The target is a PH domain-containing protein from Ascaridoidea.

Target sequence: MCSRTKQLNVAKQRVVAMQSVVLKDCILIWVGDHRRVDSLGFAFASRSAILLDDAATMRATFPVDSITSTISKLFPQKQVFFSTDLSTEDNELWSDVVKGIAEDVASNKDFYGIAS

Starting minibinder sequence: MSLLDFIIEFLKEFAEIEKEEKEDYIIYEVTIKPKGEKPKRVYRIIEYADGKEIKVLKKVSDKYEPTAYLAKKKN

A model of the two together, with the target as the first chain:
């Protein structure tokens, strides 16, 4: 089990933390700025699910399963978990997060268990 | 080591977790503390078949409702 941490630059001059934890057949990626788990998604082999969600209030549910599914395309043979404490409807934020994750994967293929 | 063990170790830093072992399954009760306007959230993550099956239930109005099911298949 190996982990990495870095900072991501996202929309509106924000900086958020990213933590990746890798095992042989699975990966967990957390992105946030308050050290919390507000949602947790899972994706594998074209399936996704919300394991923990932030829908305890009248507010719109954050679609963490969709984002996890997008991230899972970087790891087609791994079980992927994505967790976050970011709660926003800002599409630019999530586009920047996915891009930052993809860039970290491309720059650290050995850590993520991806053949070059 | 099961997939759920990996997830529970991650969650320990963010939530209160109580483990209860039964004859044929393990129940993890995960409590996420309230924050600002966000209320307390309680989940049960249930591990069956020696870690091959995981069921997640969310506590809604004093009842547990299923939200997710994960099965580890070997092809």
């Amino acid at each position: 089990m190996c982990s990495r941490t870095k900072q991501l630059n996202v929309a509106k001059q924000r900086v958020v933390a990213m933590q990746s934890v890798v095992l042989k057949d699975c990966i967990l990626i957390w992105v946030g700025d308050h050290r919390r788990v507000d949602s947790l998604g899972f994706a594998f082999a074209s399936r996704s699910a919300i394991l923990l969600d932030d829908a305890a209030t009248m507010r719109a549910t954050f679609p963490v399963d969709s984002i996890t599914s997008t991230i899972s395309k970087l790891f087609p043979q791994k079980q992927v978990f994505f967790s976050t404490d970011l709660s926003t409807e800002d599409n630019e934020l999530w586009s920047d997060v996915v891009k930052g994750i993809a860039e970290d994967v491309a720059s650290n293929k050995d850590f993520y268990g991806i053949a070059s | 080591m099961s997939l759920l063990d990996f997830i529970i170790e991650f969650l320990k830093e963010f939530a209160e977790i109580e483990k209860e072992e039964k004859e044929d399954y393990i129940i993890y009760e995960v409590t996420i503390k309230p924050k600002g306007e966000k209320p307390k959230r309680v989940y049960r993550i249930i591990e069956y078949a020696d870690g091959k099956e995981i069921k997640v239930l969310k506590k809604v109005s004093d009842k547990y409702e299923p939200t997710a099911y994960l099965a580890k298949k070997k092809n």

All structures and binding effects described here are computed predictions, not measurements.

## Step 1: Phe6Trp

Judged against the starting design, the first incumbent, the binder mutation Phe6Trp diminishes predicted binding. Phe6, in the binder's helix, rests against target Met1, Val21, Leu23, Cys26 and Leu28. The variant cannot be placed reliably on the target, perhaps because tryptophan is too bulky for this hydrophobic patch.

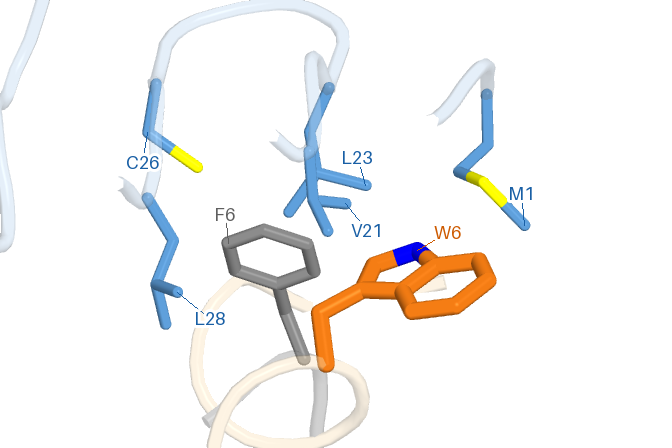
Phe6Trp near target Val21, Leu23 and Leu28, with the old side chain gray, the new one orange and target residues blue. Only one of the repeated predictions is pictured each time, with dashes for its possible hydrogen bonds; the text counts only contacts that most of the models share.

## Step 2: Phe14Ile, Tyr43Phe, Val56Ala

If the binder takes on Phe14Ile, Tyr43Phe and Val56Ala, its engagement will likely be severely impaired. In the incumbent, Phe14 covers target Arg35 to Val37, Tyr43 hydrogen-bonds to target Asp53, and Val56 meets target Leu51. The mutations remove a hydroxyl and shrink two nonpolar groups, but their effects cannot be separated, and no dependable complex emerges.

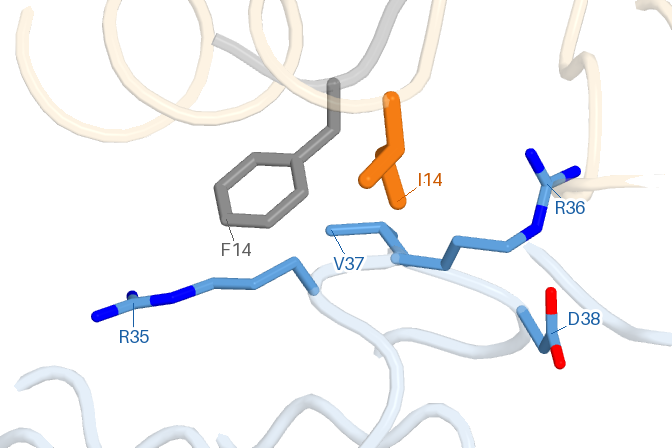
Phe14Ile, overlaid on the incumbent's pose, beside target Arg35, Arg36 and Val37.

## Step 3: Phe10His, Lys33Arg, Val56Ala

As a result of Phe10His, Lys33Arg and Val56Ala, predicted affinity falls sharply. Binder Phe10 lies against target Leu28, Trp30, Val37 and Ser83, a largely nonpolar site that may disfavor histidine. Binder Lys33 bonds to target Arg36 through its backbone, which arginine could also do. The variant's placement is uncertain, and Val56Ala may again contribute.

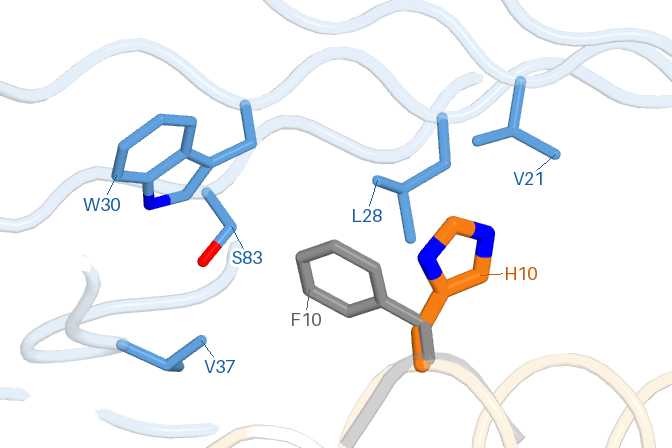
Phe10His, overlaid on the incumbent's pose, near target Leu28, Trp30 and Val37.

## Step 4: Leu3Met

The interface with Leu3Met is likely about as good as the incumbent's. Early in the helix, leucine contacts target Phe81, while methionine also reaches target Phe42. The extra contact brings no evident benefit, and leucine stays.

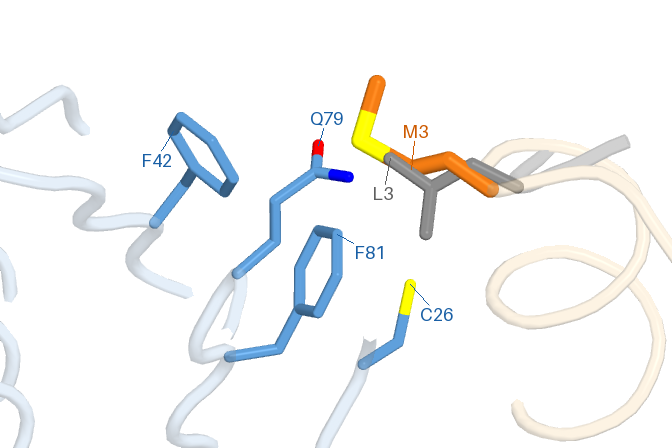
Leu3Met beside target Phe42 and Phe81.

## Step 5: Arg41Lys

The computed effect of Arg41Lys is unfavorable for binding. From the binder's third strand, Arg41 forms salt bridges with target Asp38 and Asp54 and hydrogen bonds to the target backbone at Asp38 and Asp53. Lysine keeps the charge but yields no convincing pose, suggesting that arginine's reach and multiple donors matter.

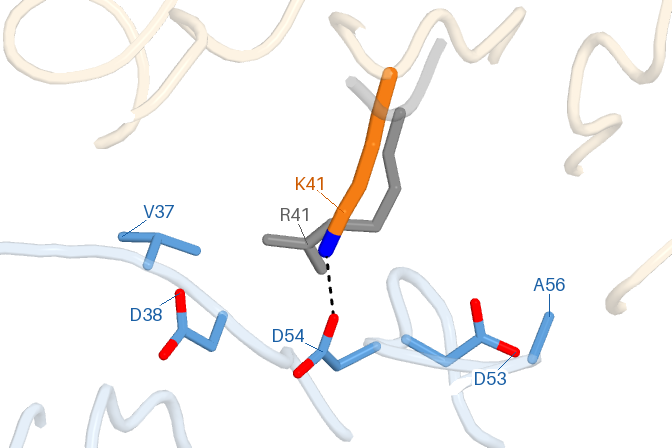
Arg41Lys near target Asp38, Asp53 and Asp54.

## Step 6: Tyr43Ala

Compared with the incumbent, Tyr43Ala greatly diminishes modelled binding. Tyr43, on the same strand, leans on target Leu52 and hydrogen-bonds to both the backbone and side chain of target Asp53. Alanine has neither ring nor hydroxyl, which plausibly explains why the complex becomes ill-defined.

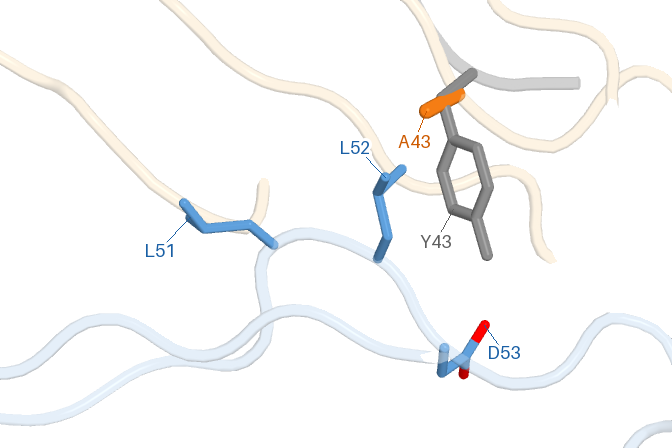
Tyr43Ala beside target Leu52 and Asp53.

## Step 7: Ile7Leu

With Ile7Leu, the binder's engagement will likely be enhanced. This helix position keeps its contact with target Phe81 and adds target Leu40, while binder Leu3 gains target Gln79. Branching farther from the backbone apparently fits this nonpolar surface better. The variant becomes the incumbent.

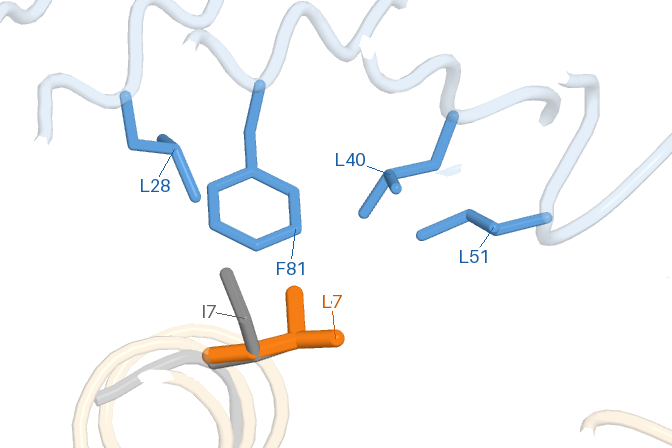
Ile7Leu near target Leu40 and Phe81.

## Step 8: Leu7Phe, Phe14Trp, Lys38Arg

Following Leu7Phe, Phe14Trp and Lys38Arg, expected affinity decreases steeply. Binder Leu7 and Phe14 already sit against the target, and the loop residue Lys38 pairs with target Asp38 and Asp54. Every replacement is larger, so crowding is possible, but there is no trustworthy pose in which to locate it.

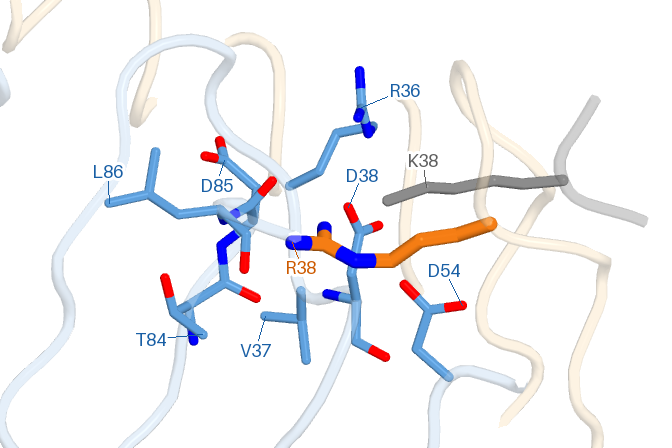
Lys38Arg, overlaid on the incumbent's pose, near target Arg36, Asp38 and Asp54.

## Step 9: Ile32Ala

The interface with Ile32Ala is likely worse than the incumbent's. Ile32, in the second strand, only grazes target Val37, so its contacts hardly explain the decline or the variant's uncertain placement. It may instead support the binder's fold.

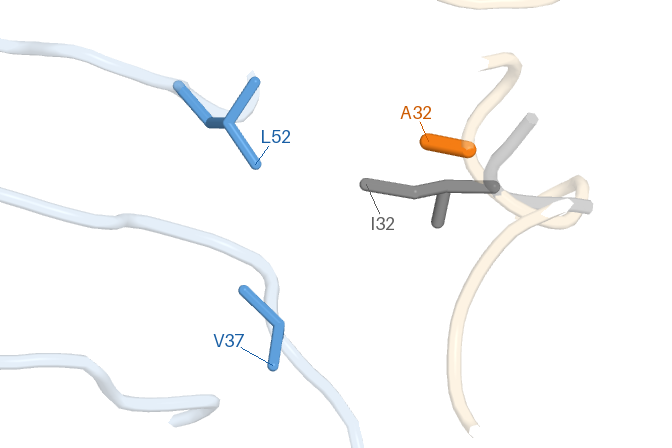
Ile32Ala near target Val37 and Leu52.

## Step 10: Arg41Ser

Arg41Ser is predicted to be unfavorable for binding. Serine hydrogen-bonds to target Asp54 but gives up arginine's bonds to the target backbone and its salt bridge with target Asp38. Binder Lys38 also loses that partner. As with lysine, the replacement seems unable to reproduce arginine's network.

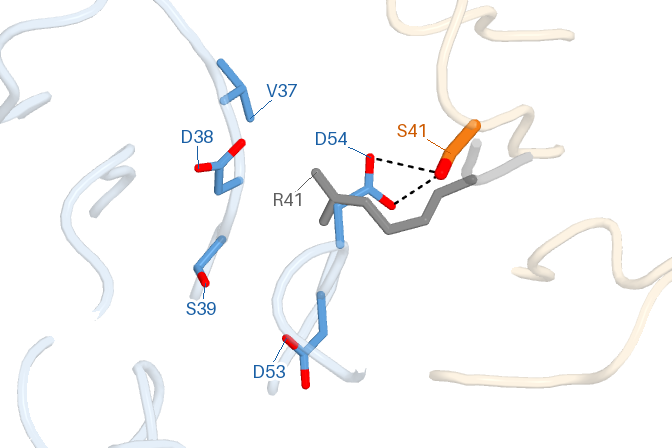
Arg41Ser near target Asp38, Asp53 and Asp54.

## Step 11: Asp5Glu, Ile45Phe, Leu70Ile

Judged against the incumbent, Asp5Glu, Ile45Phe and Leu70Ile together improve predicted binding. Binder Phe45 reaches target Leu51 and Leu52 from the third strand, where isoleucine has no persistent contact. Binder position 70 keeps target Phe42 and Leu51, and position 5 remains without a stable partner. Elsewhere, binder Lys73 gains a salt bridge with target Asp25. The new aromatic packing is a plausible cause, though it is not tested alone. All three mutations are carried forward.

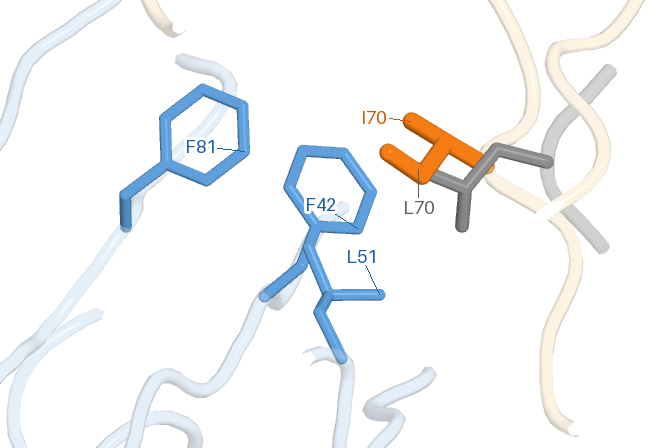
Leu70Ile beside target Phe42 and Leu51.

## Step 12: Leu7Tyr, Phe10Tyr, Lys73Ile

If the binder adopts Leu7Tyr, Phe10Tyr and Lys73Ile, engagement will likely be much impaired. Incumbent Lys73, in the terminal loop, engages target Asp25, Phe44, Gln77 and Gln79. Isoleucine removes its charge, while the tyrosines add hydroxyls to the helix's nonpolar face. Either change could explain the lack of a well-defined complex.

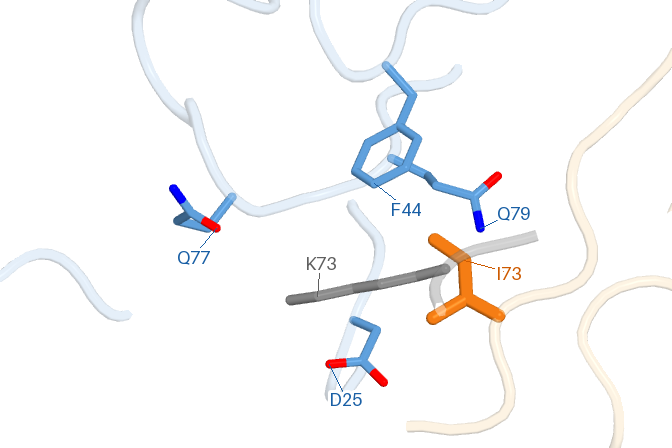
Lys73Ile near target Asp25, Phe44, Gln77 and Gln79.

## Step 13: Phe6Ile, Lys72Ser, Lys73Tyr

As a result of Phe6Ile, Lys72Ser and Lys73Tyr, computed affinity drops markedly. Of phenylalanine's broad footprint, binder Ile6 retains only target Met1 and Leu23. Binder Tyr73 trades lysine's polar bonds for contact with target Cys26, and Ser72 loses a faint contact with target Gln79. The losses at positions 6 and 73 may both contribute.

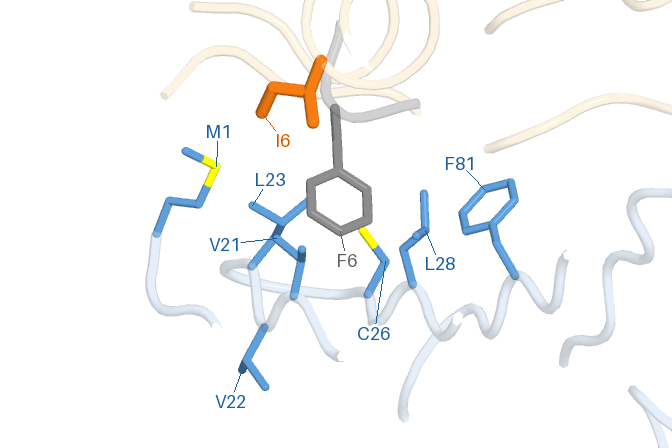
Phe6Ile near target Met1, Leu23, Leu28 and Phe81.

## Step 14: Val56Lys

The interface with Val56Lys is likely far worse than the incumbent's. Val56, in the fourth strand, merely brushes target Leu51, so lost contact explains little. The variant has no reliable pose, possibly because a long, charged side chain is poorly accommodated beside that leucine.

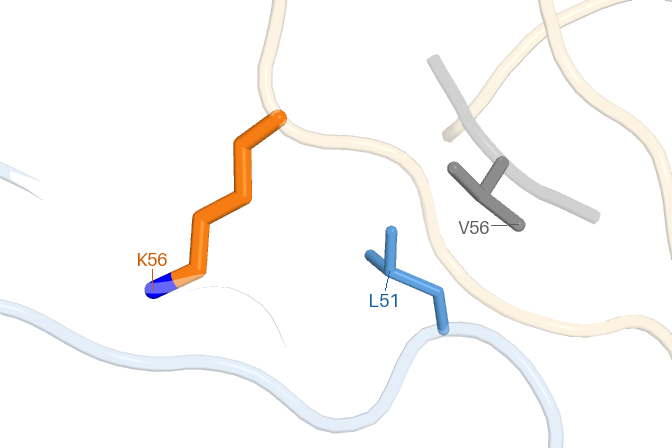
Val56Lys, overlaid on the incumbent's pose, beside target Leu51.

## Step 15: Lys72Tyr

The modelled effect of Lys72Tyr is favorable for binding. Lysine at this loop position scarcely reaches target Gln79, whereas tyrosine settles against target Phe44. Binder Lys35 gains a salt bridge with target Asp38, while binder Lys73 loses target Asp25 and Phe44. The gains appear to outweigh the losses, and Tyr72 enters the incumbent.

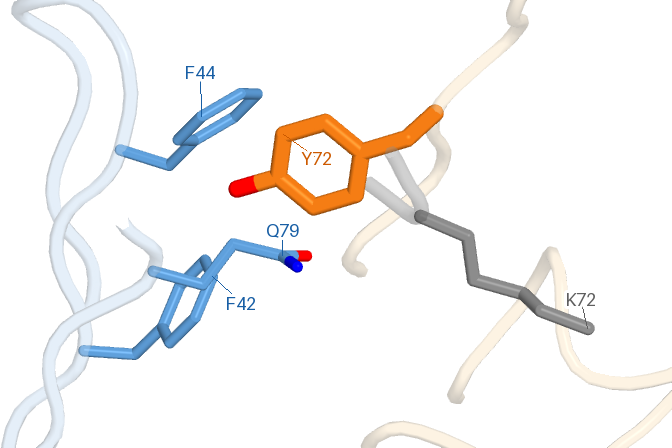
Lys72Tyr near target Phe44 and Gln79.

## Step 16: Ile17Val, Thr67His, Tyr72Lys

Relative to the incumbent, Ile17Val, Thr67His and Tyr72Lys improve predicted binding. In the fifth strand, Thr67 only skims target Ile50 and Leu51, whereas histidine hydrogen-bonds to their backbone and lies against target Leu51 and Asp53. With position 72 reverted, binder Lys73 regains target Asp25 and Phe44. Position 17 has no lasting target contact either way. His67 may drive the gain, but its effect is not isolated. All three mutations are kept.

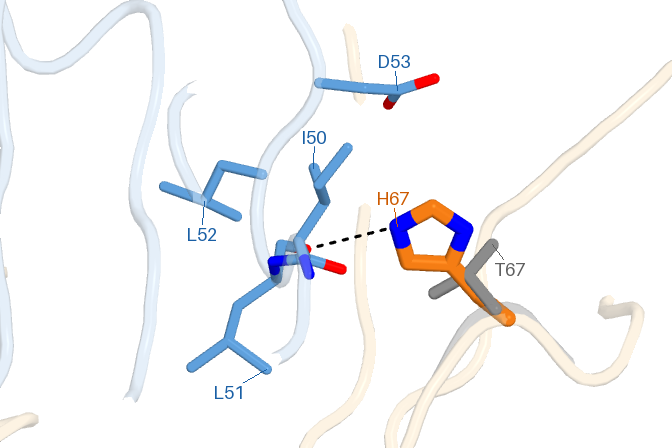
Thr67His beside target Ile50, Leu51 and Asp53.

## The final design and the target's preferences

The step 16 design is the best overall, with far better predicted binding than the start. It carries Asp5Glu, Ile7Leu, Ile17Val, Ile45Phe, Thr67His and Leu70Ile.

Final sequence: MSLLEFLIEFLKEFAEVEKEEKEDYIIYEVTIKPKGEKPKRVYRFIEYADGKEIKVLKKVSDKYEPHAYIAKKKN

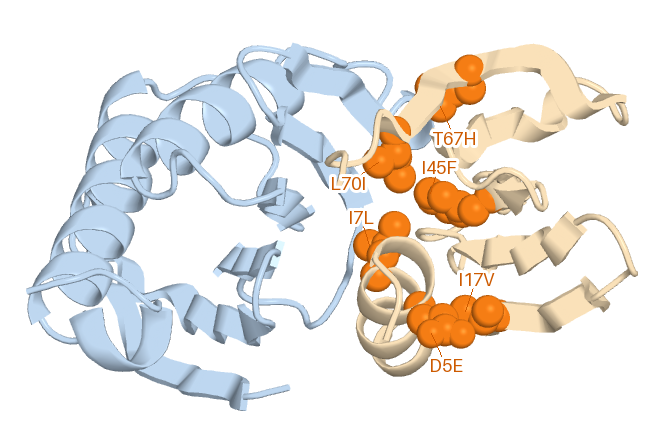
The final complex, with the target pale blue, the binder pale orange and side chains that differ from the start as orange spheres.

The predictions favor a binder helix with a closely fitted nonpolar face: phenylalanine at 6, 10 and 14, leucine at 7, and leucine or methionine at 3, together covering target Leu28, Trp30, Val37, Leu40 and Phe81. On the binder's strands, they favor Arg41 and Tyr43 for hydrogen bonding around target Asp38 and Asp53, and the aliphatic Ile32 and Val56 despite their sparse contacts. Binder Phe45, His67 and Ile70 around target Leu51, and binder Lys73 opposite target Asp25, also belong to the preferred interface, although the evidence comes only from combined mutations.

The changes to avoid in the binder are tryptophan at 6, lysine or serine at 41, alanine at 32 or 43, and lysine at 56. With less certainty, the predictions also argue against polar or oversized groups on the helix face, replacing its rings with isoleucine, and removing the charge at 73.